Scientist: The target is a bacterial EfeO-type cupredoxin-like domain-containing protein: MKSDDLDTQGAQRRALLGRVAVAAAGMIVFGAPWRAGAAQTNAVHIDNFTFSPATLTVKAGETVTWTNRDDEPHTVTSAATPRVFASGALDTDGTYAFTFDKPGTYPYFCAIHPHMTGVIVVK

The starting minibinder is: QSVRDIIRREIDYLNEVGLPTDELYREVEQIPDTEELIERLMEILEEELDENADNPEIAAAIEQFMTLLRILRRRLRRAR

Colleague: All structures and binding effects here are computational judgments of a predicted interface, not measurements.

Scientist: What does L68->I do? The binder's leucine rests against target A111 and I112.

Colleague: It is predicted to be advantageous and enters the working design. Isoleucine keeps both contacts, while binder I6 reaches target I112 and binder T67 meets target G88. Branching nearer the backbone may seat the helix more snugly.

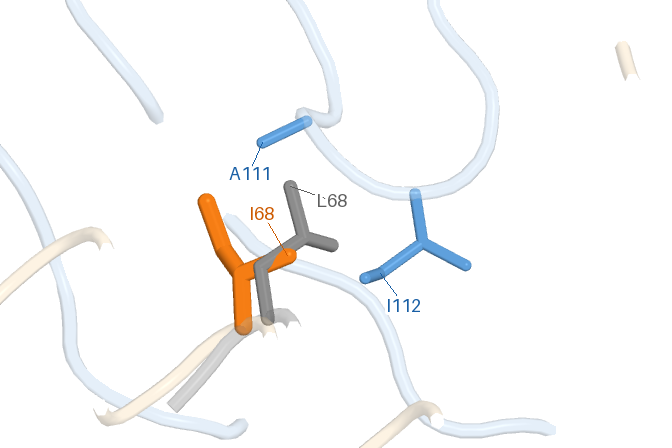
L68->I beside target A111 and I112, with the old side chain gray, the new one orange and target residues blue. Here and below, any dashes link polar atoms that lie close in one sampled model; the text follows the consensus of the predictions, so the two can differ.

Scientist: And Q64->E? That glutamine hydrogen-bonds to target R83 and touches A86.

Colleague: Predicted affinity is lower, so Q64 stays. Glutamate forms a salt bridge with target R83 but loses A86. Partly burying a charge may cost more than the pairing returns.

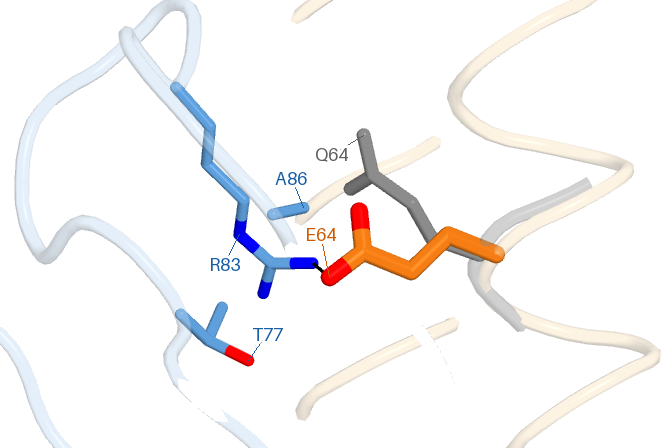
Q64->E with target T77, R83 and A86.

Scientist: What about E57->A with T67->S? The glutamate contacts target P82, and the threonine lies against target G88 and A89.

Colleague: The pair is expected to enhance affinity, and both are kept. Alanine only grazes target P82, while serine stays against G88 and hydrogen-bonds to the A89 backbone. Binder Q64 trades its bond to target R83 for bonds to T77 and the G88 backbone. Binder I68 shifts from target A111 to T75, and binder R9 leaves target F109. Smaller side chains may let the helix settle against the loop's backbone, though neither mutation can be credited alone.

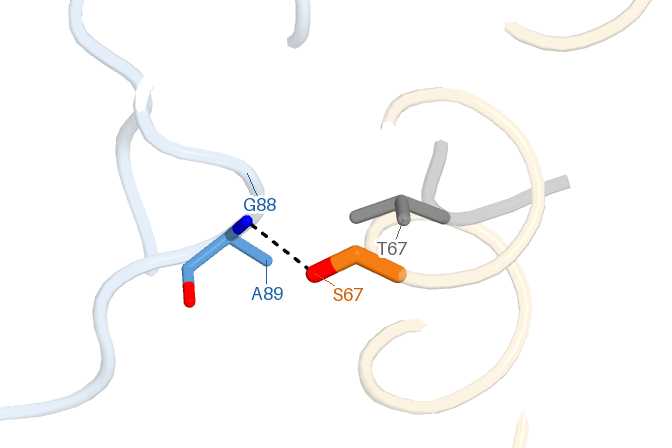
T67->S with target G88 and A89.

Scientist: Take E10->M, Q64->F and R78->N. Binder E10 pairs with target R83, the glutamine engages target T77, A86 and G88, and binder R78 has no stable partner.

Colleague: They are predicted to be severely damaging and are dropped. No reliable binding arrangement emerges, so new contacts are unknown. Replacing a salt bridge and hydrogen bonds with nonpolar groups is a plausible cause.

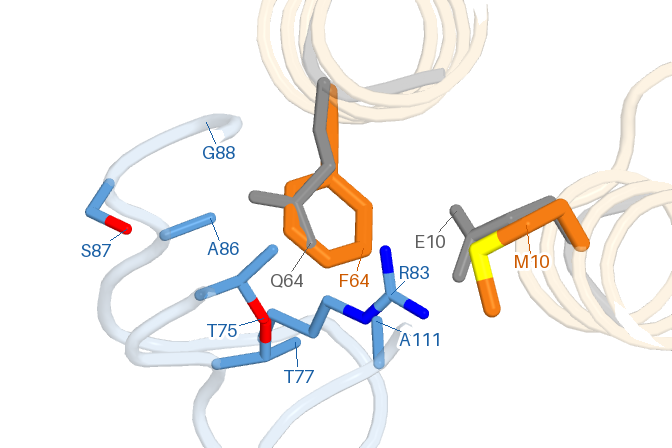
Q64->F and E10->M, overlaid on the earlier pose, near target T77, R83, A86 and G88.

Scientist: How do I68->F and I71->R fare? The first isoleucine touches target T75, the second P73, A89 and D91.

Colleague: This mutant comes out far behind in the prediction, so both isoleucines remain. It cannot be placed with confidence. Perhaps a ring and a long charged chain fit poorly where compact hydrophobic groups sat.

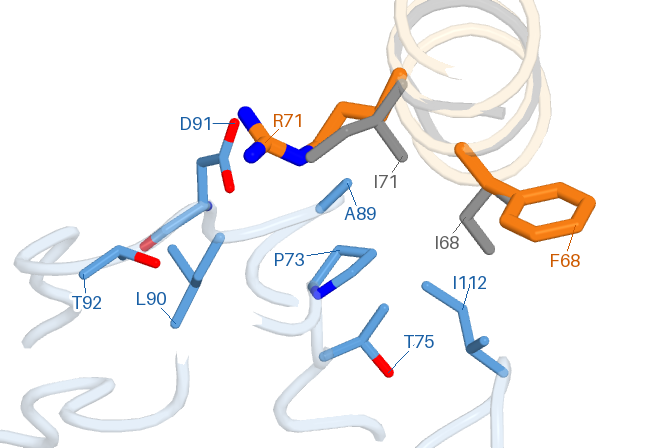
I68->F and I71->R, overlaid on the earlier pose, near target P73, T75, A89 and D91.

Scientist: And E10->A with A57->G? The glutamate bridges to target R83, and the alanine just brushes target P82.

Colleague: Predicted affinity is much lower, and neither is kept. Binder A10 has no lasting contact, while the new glycine's backbone bonds to target R83. Binder Y13 leaves target R83 for F109, and binder I6 and R9 find new partners too. Losing the salt bridge may let the first helix slip, and glycine may loosen the fourth.

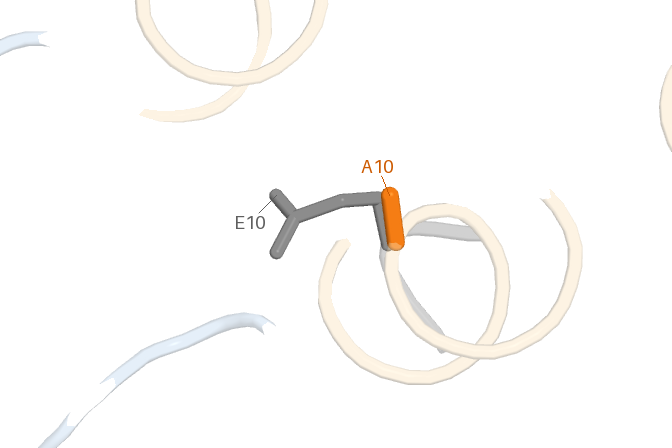
E10->A, with the old binder overlaid on the new pose.

Scientist: What about E39->V, on the third helix, with no consistent target contact?

Colleague: It is predicted to be neutral, and the working design keeps E39. Valine finds no partner either, presumably because the position lies outside the interface.

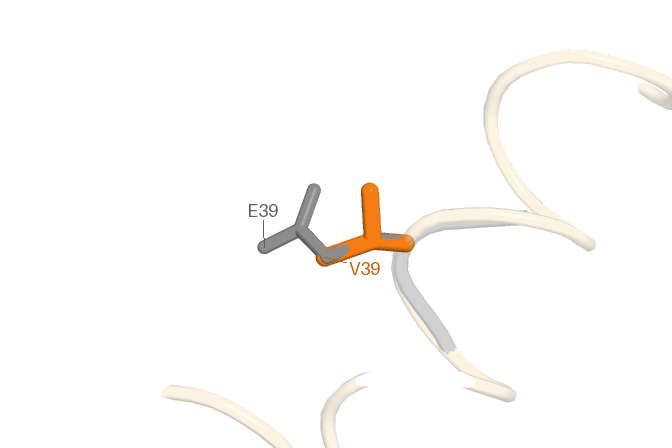
E39->V, with the old binder overlaid on the new pose.

Scientist: Consider Y13->E and I71->S. The tyrosine lies along target R83 and bonds to its backbone, and the isoleucine covers target P73, A89 and D91.

Colleague: Together they are expected to reduce affinity sharply, so both are discarded. Glutamate gains a salt bridge to target R83 but lacks the backbone bond, and serine retains only P73. Binder E16 also loses its bond to target T81. Lost packing probably outweighs the gains, which include binder R9 reaching target F109 and A111.

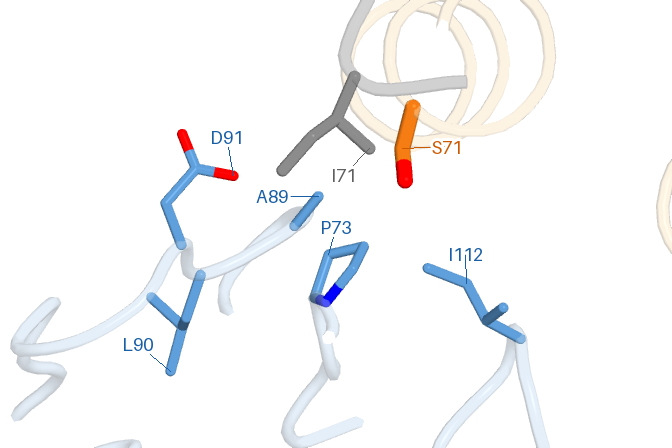
I71->S with target P73, A89 and D91.

Scientist: What of Y13->D with Q64->K? The tyrosine holds target R83, and the glutamine meets target T77, A86 and G88.

Colleague: That is predicted to be strongly deleterious, leaving the working design unchanged. The complex is too uncertain to read. Aspartate likely lacks the ring's reach, and lysine cannot both donate and accept hydrogen bonds as an amide does.

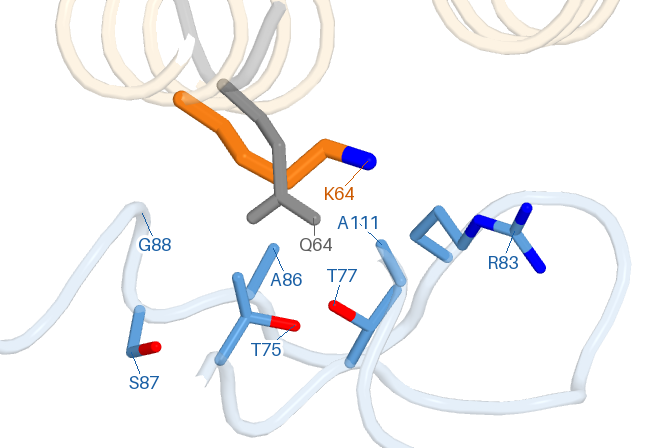
Q64->K with target T77, R83, A86 and G88.

Scientist: And A57->G with Q64->I? The alanine skims target P82, while the glutamine bonds to target T77 and G88 and touches A86.

Colleague: In the prediction they fall far behind, and neither carries forward. Glycine makes no stable contact. Isoleucine sits against target A86 and G88 without hydrogen bonds, and binder S67, I71 and R75 lose packing on target G88, D91 and P73, respectively. The amide may help align this helix, though glycine's flexibility could also contribute.

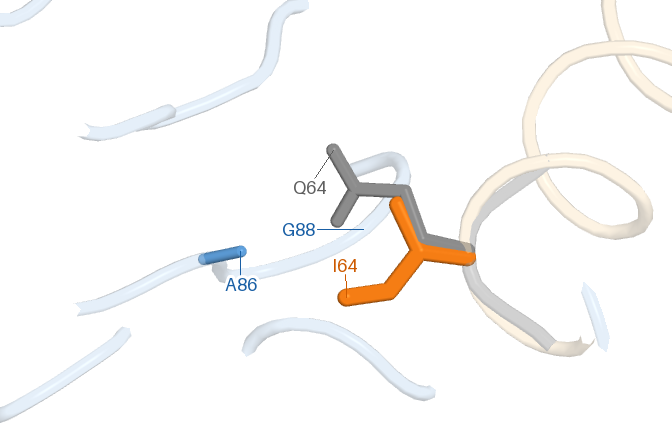
Q64->I with target A86 and G88, the old binder overlaid on the new pose.

Scientist: How about I6->V, E16->T and A60->L? The isoleucine touches target I112, the glutamate bonds to target T81, and the alanine has no regular partner.

Colleague: Predicted affinity is higher, and all three join the working design. Valine keeps target I112, threonine hardly reaches T81, and leucine now lies against F85 and A86. Binder R75 also gains a salt bridge to target D91. The added hydrophobic contact plausibly outweighs the lost hydrogen bond, but leucine's share is not isolated.

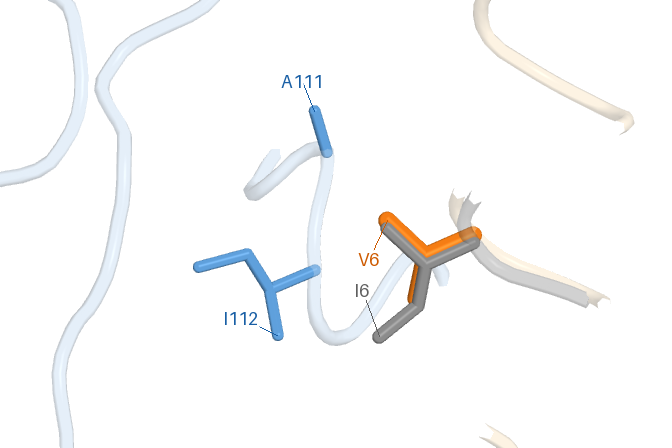
I6->V with target A111 and I112.

Scientist: What do R9->I, Q64->Y and S67->H do? On the target, the arginine touches P114, the glutamine T77, A86 and G88, and the serine G88 and A89.

Colleague: They are expected to reduce affinity and are set aside. Isoleucine adds target F109, tyrosine bonds to T77 and the S87 backbone, and histidine preserves serine's contacts. Despite some added packing elsewhere, binder L60 loses target F85 and A86, and binder V17 loses target P82. The larger rings may prop that end of the interface open.

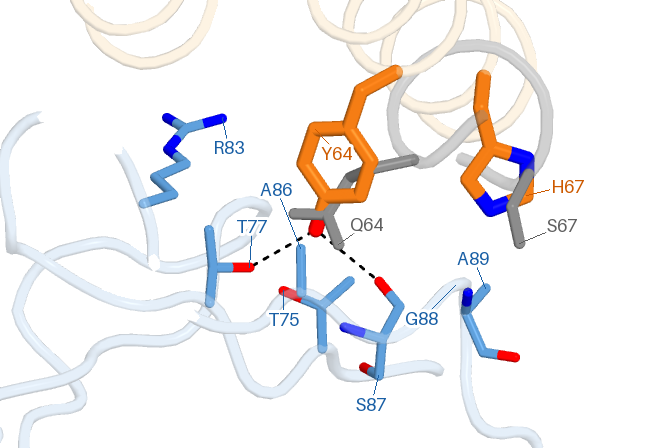
Q64->Y and S67->H with target T77, A86, S87, G88 and A89.

Scientist: And E10->R, Y13->H and R74->A? The first two positions hold target R83, and the third forms a salt bridge with target D91.

Colleague: The combination is predicted to be highly damaging and is not adopted. Binder R10 touches target A111 but puts positive charge beside target R83. Histidine bonds to R83 without tyrosine's packing, and alanine loses D91. Repulsion and two missing salt bridges probably contribute.

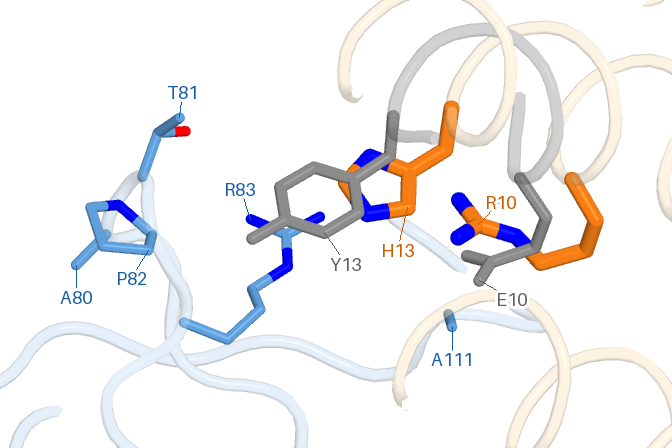
E10->R and Y13->H with target T81, P82, R83 and A111.

Scientist: What about Q1->F? That terminal glutamine rests on target P114.

Colleague: It is predicted to be tolerated, with no clear gain, so Q1 stays. Phenylalanine contacts target I112 and H113 instead, perhaps an even trade at a flexible chain end.

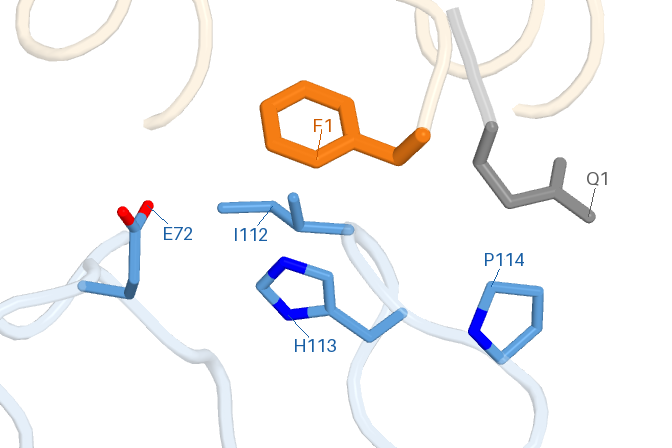
Q1->F with target I112, H113 and P114.

Scientist: Take Q1->E, A61->M and I68->Q. On the target, the glutamine touches P114, the alanine scarcely meets R83, and the isoleucine contacts T75 and I112.

Colleague: Predicted affinity is far lower, and the working design stands. Without a dependable pose, contacts cannot explain it. A polar group in isoleucine's place, or methionine crowding target R83, might be responsible.

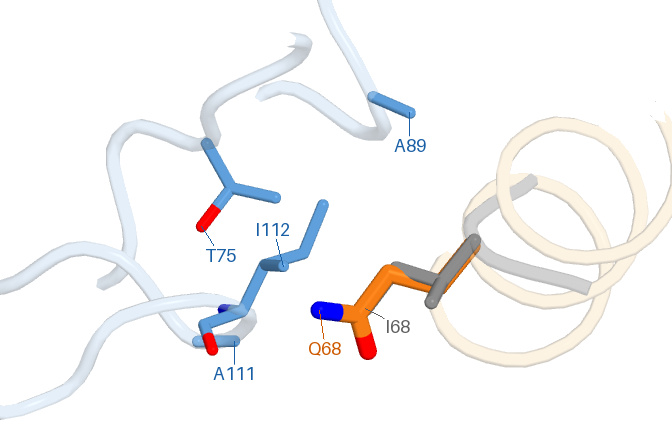
I68->Q, overlaid on the earlier pose, near target T75 and I112.

Scientist: And R9->Y, Y13->Q and L60->A? On the target, the arginine meets P114, the tyrosine R83, and the leucine F85 and A86.

Colleague: These are predicted to be very deleterious and are left out. The binder's placement is unresolved, but removing packing from both contacting helices is a reasonable suspect.

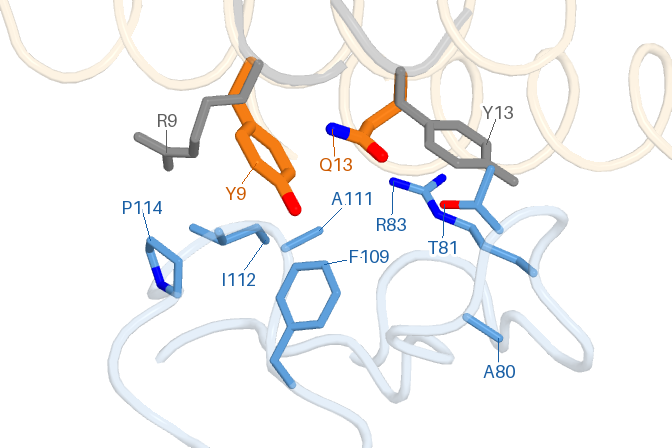
R9->Y and Y13->Q, overlaid on the earlier pose, near target R83, F109 and P114.

Scientist: Which design is best overall?

Colleague: The one carrying I6->V, E16->T, E57->A, A60->L, T67->S and L68->I, which comes out far ahead of the start in the prediction, with a confidently modelled interface: QSVRDVIRREIDYLNTVGLPTDELYREVEQIPDTEELIERLMEILEEELDENADNPAIALAIEQFMSILRILRRRLRRAR

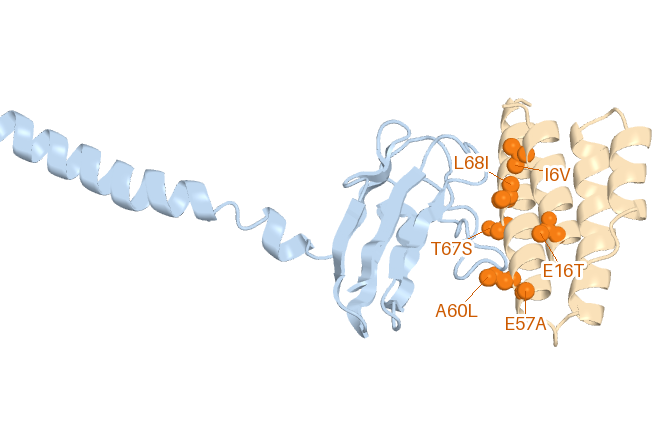
The final complex, with the target pale blue, the binder pale orange and side chains that differ from the start as orange spheres.

Scientist: So what does this target want from a binder?

Colleague: The predictions favor two helices fitted against its loops. On the binder's first helix, acidic E10 and aromatic Y13 hold target R83, flanked by V6, R9 and V17 against target I112, P114 and P82.

On the fourth helix, they favor aliphatic side chains at 60, 68 and 71, covering target F85 and A86, T75 and I112, and P73 and A89, respectively. Between these, neutral polar Q64 and small S67 bond to target T77 and the backbone of G88 and A89. Binder R74 and R75 supply positive charge for the target's acidic patch at E72 and D91.

The predictions argue against positive charge at binder position 10, replacing Y13 or Q64, glycine at 57, and bulky or polar groups at 68 and 71. Most of those warnings come from combined mutations, so individual blame is uncertain. An added salt bridge is no guarantee of higher predicted affinity when it displaces existing hydrogen bonds and packing.